Reviewing a minibinder against an actinomycete GIY-YIG domain

The starting design is a 78-residue minibinder that lays its β-strands across a GIY-YIG domain-containing protein from Actinomycetes.

Target sequence: MTAPAGTVGTVYLIHFDRPYRHAAHYTGWTVDLDTRLAEHAAGRGARLLAVVQAAGIGWRLARTWPGTRSRERQIKKQGGASRFCPLCGVRPHAT

Starting binder: SDKTVTIDAPGVTKDGRVRRVRLRITFEPNGRIIVRAPGARVEVLEDRSPNMFLFRVYSDEGNFIMIVPKSEVLRRLQ

The two are predicted to dock like this:
């Protein structure tokens, strides 16, 4: 099921705590971010996130934008998601 | 007795940008989890996932969702 073209939703960026193969981020789009994140946390809705979880790699929400699916595609196409990710190169805490 | 852990974790505010949130997570002997943050109310949305907590933070600066890997929290209980 897909929302009609032009529907404004939320583009979201997820940052992996360490890379899985070539991937360090996941970009998605949704009309209901809370529901979508709950799906991802349960291992559903994105194969990459499920395999990242299975590899024991934590991930966290890093950024959102308002936009359509076209905005999501633009962000994915640009590549270099680390340039837009405020969590890249940031230590989560000192111990 | 209760066990409490404090972490600084990223949250994404309603403007889509990251801010750091200091969370105090208390594990009660009965398995209940209580989460607190300065100046905010925190609701636990998901704690049954094997890998993640999902929290909603209600604050003066807006409400937002946080995902916190369980491994980060459990590592700190030691």
């Amino acid at each position: 099921m897909t929302a009609p073209a032009g529907t404004v939703g939320t583009v979201y960026l997820i940052h992996f705590d360490r890379p899985y193969r070539h991937a360090a981020h996941y970009t998605g789009w949704t009309v209901d971010l809370d529901t979508r994140l709950a799906e991802h946390a349960a291992g559903r809705g994105a194969r990459l996130l499920a395999v990242v979880q299975a590899a024991g790699i934590g991930w966290r929400l890093a950024r959102t934008w308002p936009g359509t699916r076209s905005r999501e595609r633009q962000i994915k196409k640009q590549g270099g998601a680390s340039r837009f990710c405020p969590l890249c190169g940031v230590r989560p805490h000192a111990t | 007795s209760d066990k409490t852990v404090t972490i600084d974790a990223p949250g994404v505010t309603k403007d889509g940008r990251v801010r750091r949130v200091r969370l105090r997570i208390t594990f009660e002997p009965n398995g209940r989890i209580i989460v607190r943050a300065p100046g905010a109310r925190v609701e636990v949305l998901e704690d049954r996932s094997p890998n993640m907590f999902l929290f909603r933070v209600y604050s003066d600066e807006g409400n937002f969702i946080m995902i916190v890997p369980k491994s980060e929290v459990l590592r700190r209980l030691q």

Binder M52, L54, I65, I67 and P69 cover target L37, A38 and G58 to R60, while binder P10, V12, V18 and R20 reach the target's R60 to R63 strand and the loop holding P86, L87 and P92. Salt bridges join binder R56 to target D34 and binder E72 to target R60. All structures and effects here come from computer prediction, with nothing measured in a lab. Each mutant is compared with its parent, the best design up to that point.

R76→H, in the binder's helix, leaves predicted binding about the same. The arginine hydrogen-bonds to target H93, whereas histidine finds no lasting partner, so that bond appears dispensable. The parent stays.

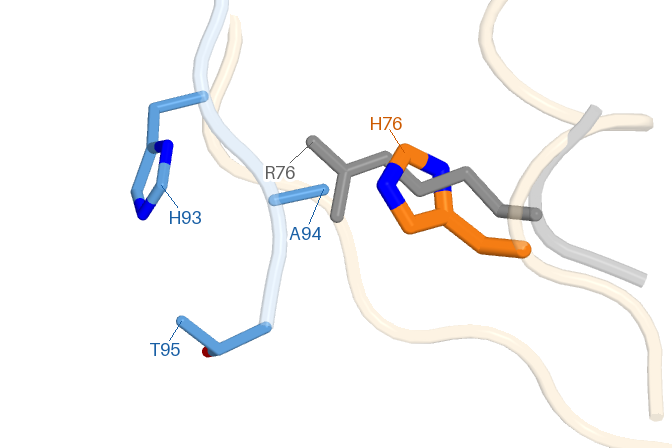
R76→H near target H93, with the old side chain gray, the new one orange and target residues blue. These views use one predicted model apiece and draw its polar contacts as dashes; the discussion ignores those that don't recur across predictions.

R20→Y, in the second strand, is predicted to improve binding. Tyrosine gives up arginine's hydrogen bond to the target P92 backbone and only grazes target L87 and V90. A ring may suit this largely nonpolar loop, though such light contacts hardly explain the gain. This mutant becomes the parent.

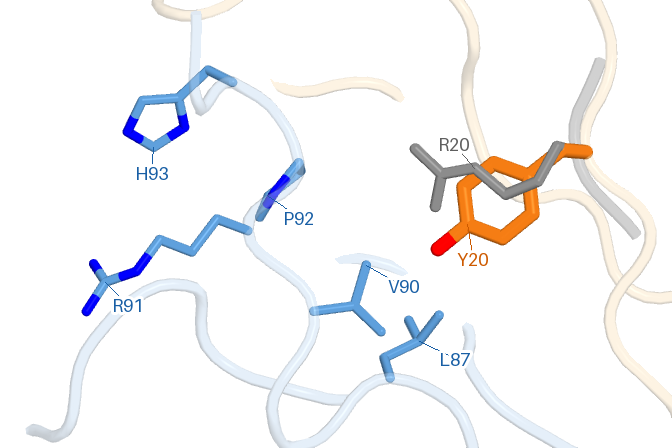
R20→Y beside target L87, V90 and P92.

With I67→M and E72→M, the modelled interaction gets weaker. The binder shifts, and M67 hydrogen-bonds through its backbone to target W59 but lacks isoleucine's contacts with target L37 and L61. M72 loses the salt bridge to target R60. Either loss could be responsible, and neither mutation is kept.

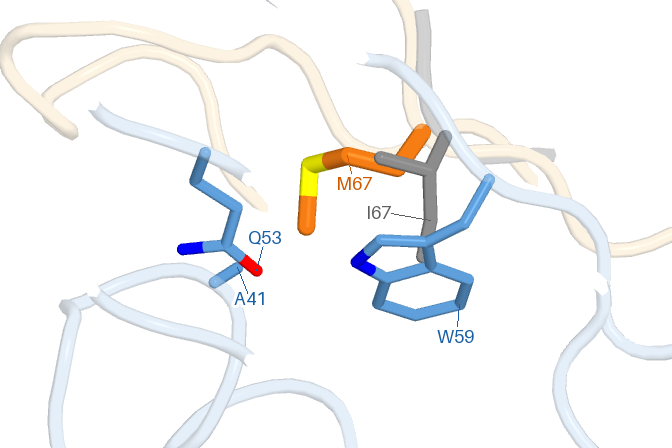
I67→M near target A41 and W59, with the old binder overlaid on the new pose.

P69→Q with E72→W is predicted to impair binding severely. The model cannot place this mutant reliably, so its contacts are unknown. In the parent, which stays, both positions meet target R60, and losing proline's fit and glutamate's charge together may be too much.

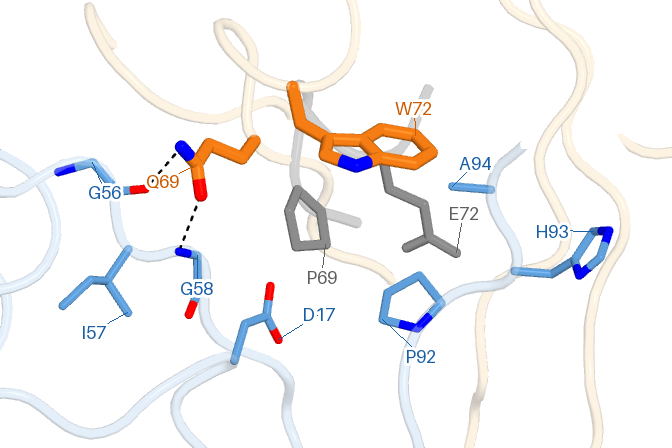
P69→Q and E72→W near target D17, G58 and H93.

V18→I makes little difference to predicted binding. Both side chains in this second-strand position rest against target A62, P86 and L87, so the extra carbon seems tolerated without adding anything. Valine stays.

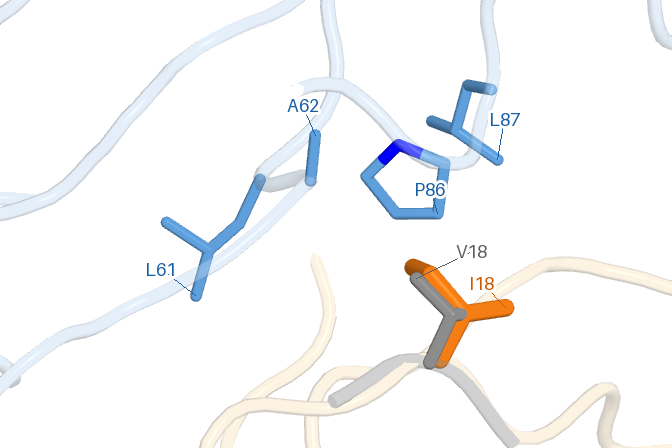
V18→I against target A62, P86 and L87.

Together, P10→L and G16→N are predicted to diminish binding. In a shifted pose, L10 meets target V90 and P92 instead of R60 and L87. N16 loses glycine's backbone hydrogen bond to target T64, and binder V12 leaves target L61, R63 and T64. Pulling away from this target strand may be the cost, and the pair is dropped.

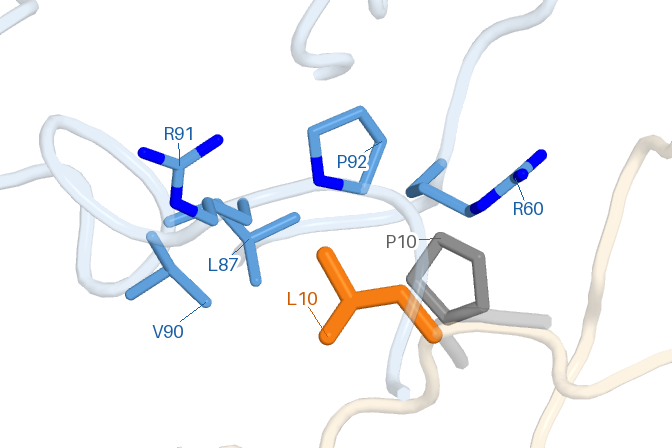
P10→L near target R60, V90 and P92, with the old binder overlaid on the new pose.

The modelled interaction gets weaker with P69→V. Valine keeps proline's contact with target G58 but not with R60, and nearby binder I67 loses target L37. The proline ring probably helps seat this strand, and it is retained.

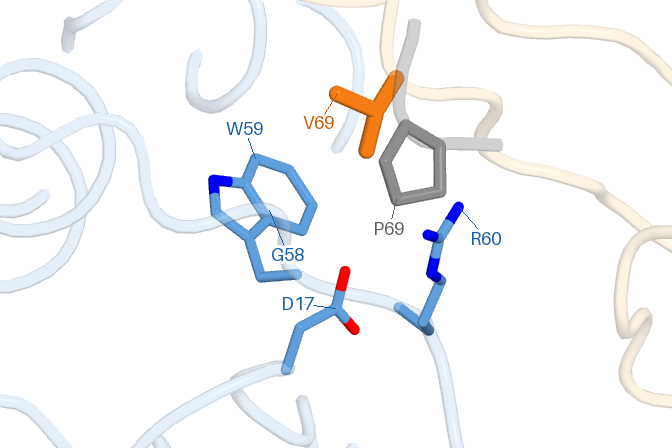
P69→V beside target G58 and R60.

E28→R has no appreciable effect on predicted binding. Neither residue makes lasting contact with the target, which likely explains why reversing the charge matters so little. The parent is unchanged.

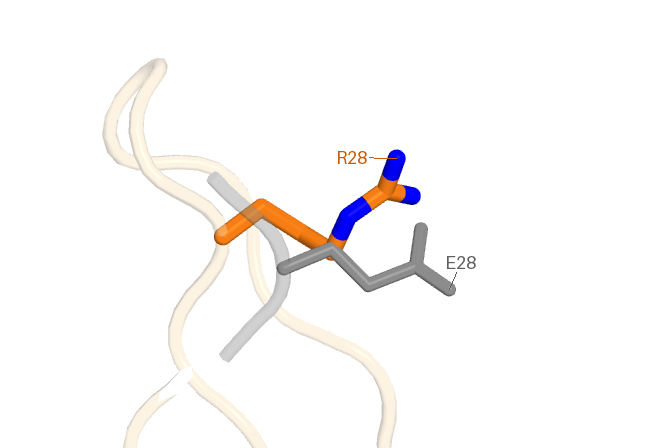
E28→R, with no target residue near enough to show.

Y20→W with R75→S is predicted to boost binding greatly. Where tyrosine only brushed the loop, the larger indole lies against target V90, R91 and P92. S75 gives up a marginal contact with target H93. Binder V12 also moves from the target strand toward P86 and L87, and binder I65 gains target L33. Tryptophan is the likelier cause, though it is not tested alone. Both mutations are carried forward.

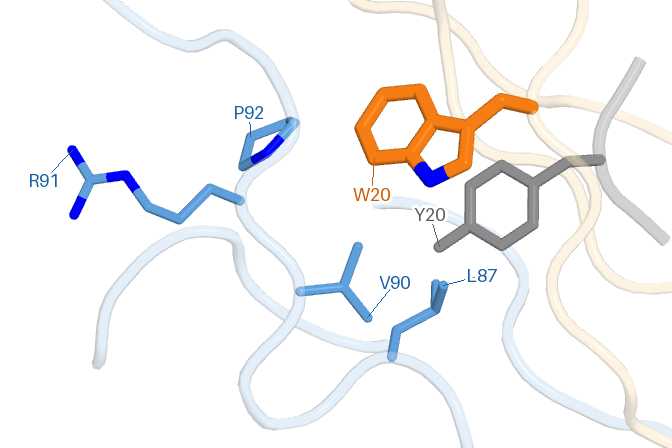
Y20→W against target V90, R91 and P92.

With V12→N and L45→Q, the modelled interaction gets much weaker. Asparagine hydrogen-bonds to the target A62 backbone but abandons valine's nonpolar contacts with target P86 and L87, and the binder shifts. L45 had only skimmed target D34, so suspicion falls mainly on the polar residue at position 12. Both are discarded.

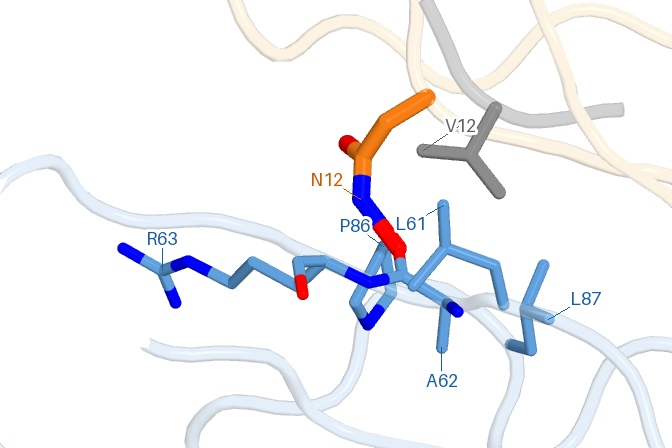
V12→N near target A62, P86 and L87.

G16→D is predicted to improve binding. Glycine in this parent just brushes target P86, while aspartate lies against target R63 and forms a salt bridge with it. Giving this position a side chain that reaches R63 plausibly accounts for the gain. D16 joins the parent.

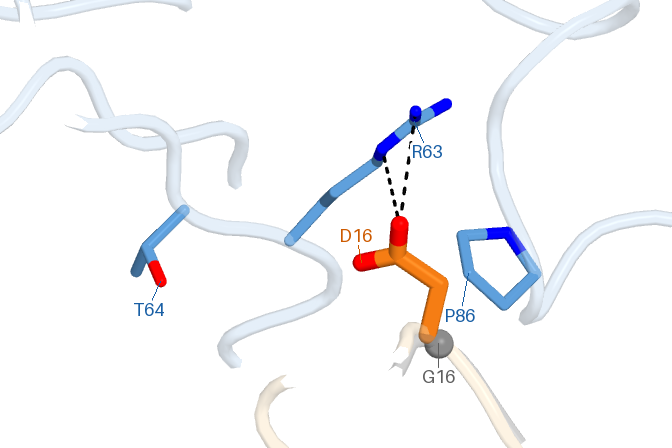
G16→D beside target R63 and P86.

L54→I and I67→T together make the modelled interaction stronger. I54 keeps target L37 but lets go of A38. T67 trades isoleucine's broader nonpolar contacts for a hydrogen bond to the target W59 backbone, while still touching that residue. The bond may satisfy an exposed strand edge, and both β-branched residues suit the binder's strands, but their contributions cannot be separated. Both are kept.

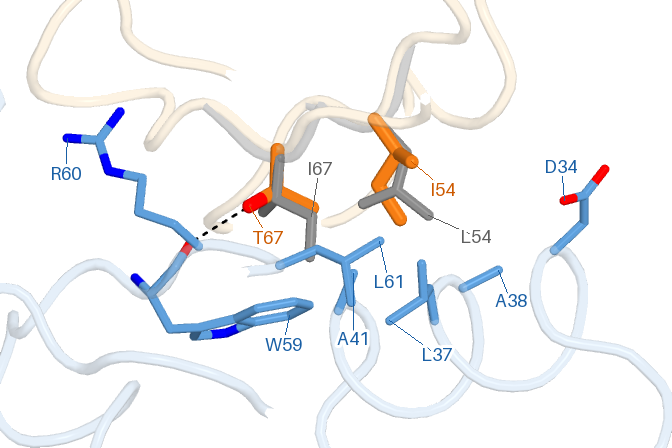
L54→I and I67→T near target L37, A38 and W59.

P10→G with R56→N is predicted to diminish binding sharply, and no dependable pose emerges. The pair removes a rigid ring that touched target L87 and P92, along with the charge that paired with target D34. Either could matter, and the parent stands.

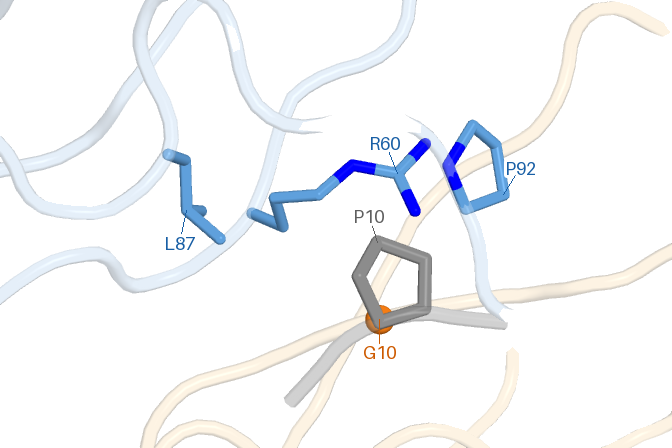
P10→G near target R60, L87 and P92.

After D16→A, predicted binding is essentially unchanged. Alanine still touches target R63 but cannot form the salt bridge. This suggests that aspartate's advantage over glycine owes more to side-chain contact or a stiffer backbone than to charge. D16 remains.

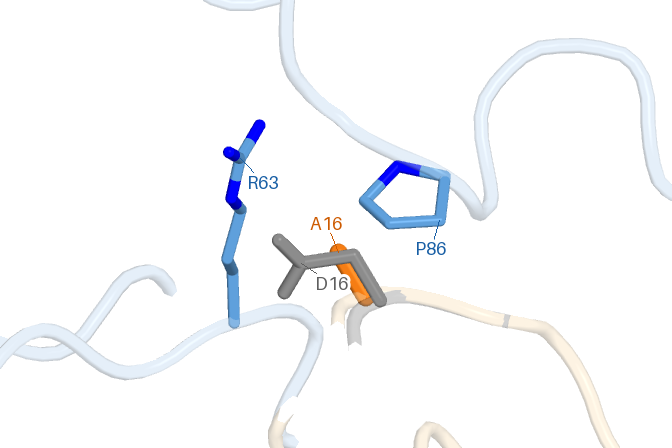
D16→A beside target R63 and P86.

S49→E, in a binder loop, makes the modelled interaction much weaker. Glutamate keeps serine's contact with target A41 and adds A42, so the contacts do not explain the drop. A long, charged side chain may sit poorly against these alanines. Serine is retained.

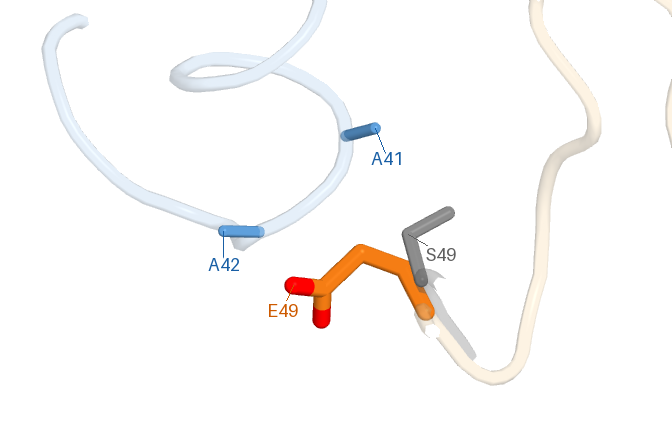
S49→E against target A41 and A42.

Combining M52→V with T67→M is predicted to impair binding. V52 touches target A41 and W59, just as M52 does. M67 gains target L37, R60 and L61 but loses threonine's hydrogen bond to the W59 backbone. That bond may be worth more than added bulk, though valine could share the blame. The pair is set aside.

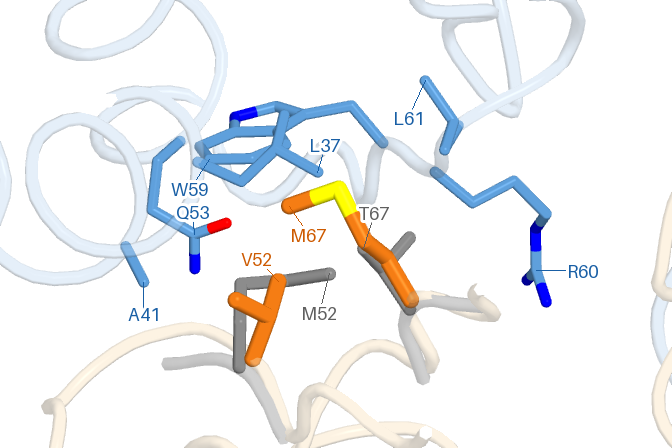
M52→V and T67→M near target L37, A41 and W59.

The modelled interaction weakens greatly with W20→P and I65→T. Proline loses tryptophan's hold on target V90 to P92 and may distort the binder's strand. Threonine makes only glancing contacts where isoleucine nestled among target L33, L37 and L61. Nonpolar contact thus falls away at two separate patches, and neither mutation is kept.

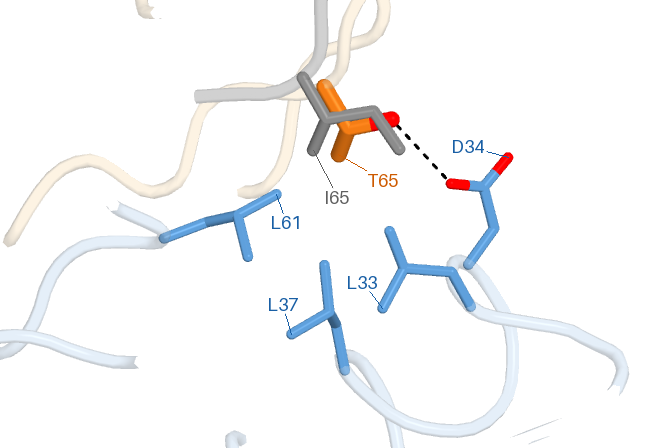
I65→T near target L33, L37 and L61.

D16→P with I54→A is predicted to impair binding heavily, leaving the model without a trustworthy pose. Proline may strain the backbone near target R63, and alanine is probably too short to cover target L37 as isoleucine does. The parent again stands.

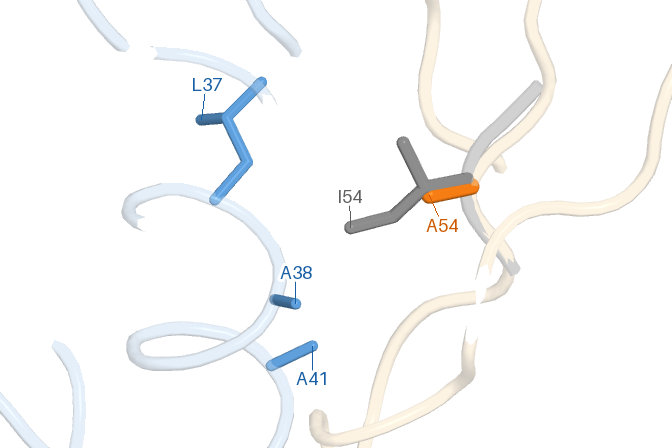
I54→A near target L37, A38 and A41, with the mutant overlaid on the parent's pose.

The best design overall carries G16→D, R20→W, L54→I, I67→T and R75→S. Its interface is modelled with confidence, and it is predicted to bind far better than the start.

Final binder: SDKTVTIDAPGVTKDDRVRWVRLRITFEPNGRIIVRAPGARVEVLEDRSPNMFIFRVYSDEGNFIMTVPKSEVLSRLQ

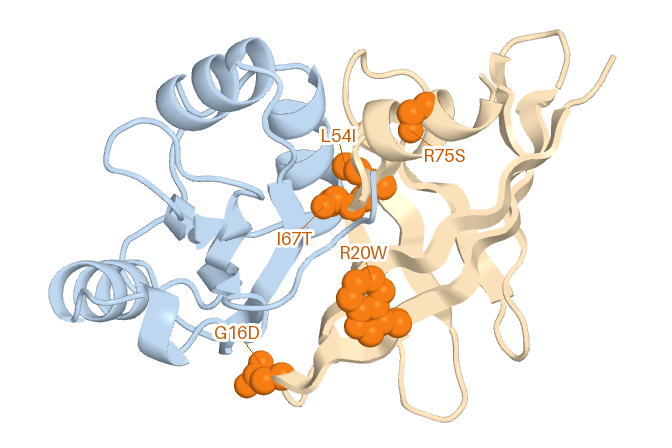
The final complex, with the target pale blue, the binder pale orange and side chains that differ from the start as orange spheres.

The predictions favor a binder that covers two nonpolar patches on this target. The loop from target P86 to P92 takes a large aromatic at binder position 20, supported by P10, V12 and valine or isoleucine at 18. The patch around target L33, L37 and L61 takes branched hydrophobic residues at binder 54 and 65. At binder 67, threonine bonded to the target W59 backbone looks preferable to methionine, and proline at 69 suits target G58 and R60. Binder 16 benefits from a small side chain against target R63, and it need not be charged.

The salt bridges from binder R56 to target D34 and binder E72 to target R60 seem worth keeping, although each is only removed alongside another mutation. The predictions argue against glutamate at binder 49 and valine at 69. With less certainty, because the evidence comes from paired mutations, they also disfavor polar residues at 12 and 65, alanine at 54, and proline at 16 or 20.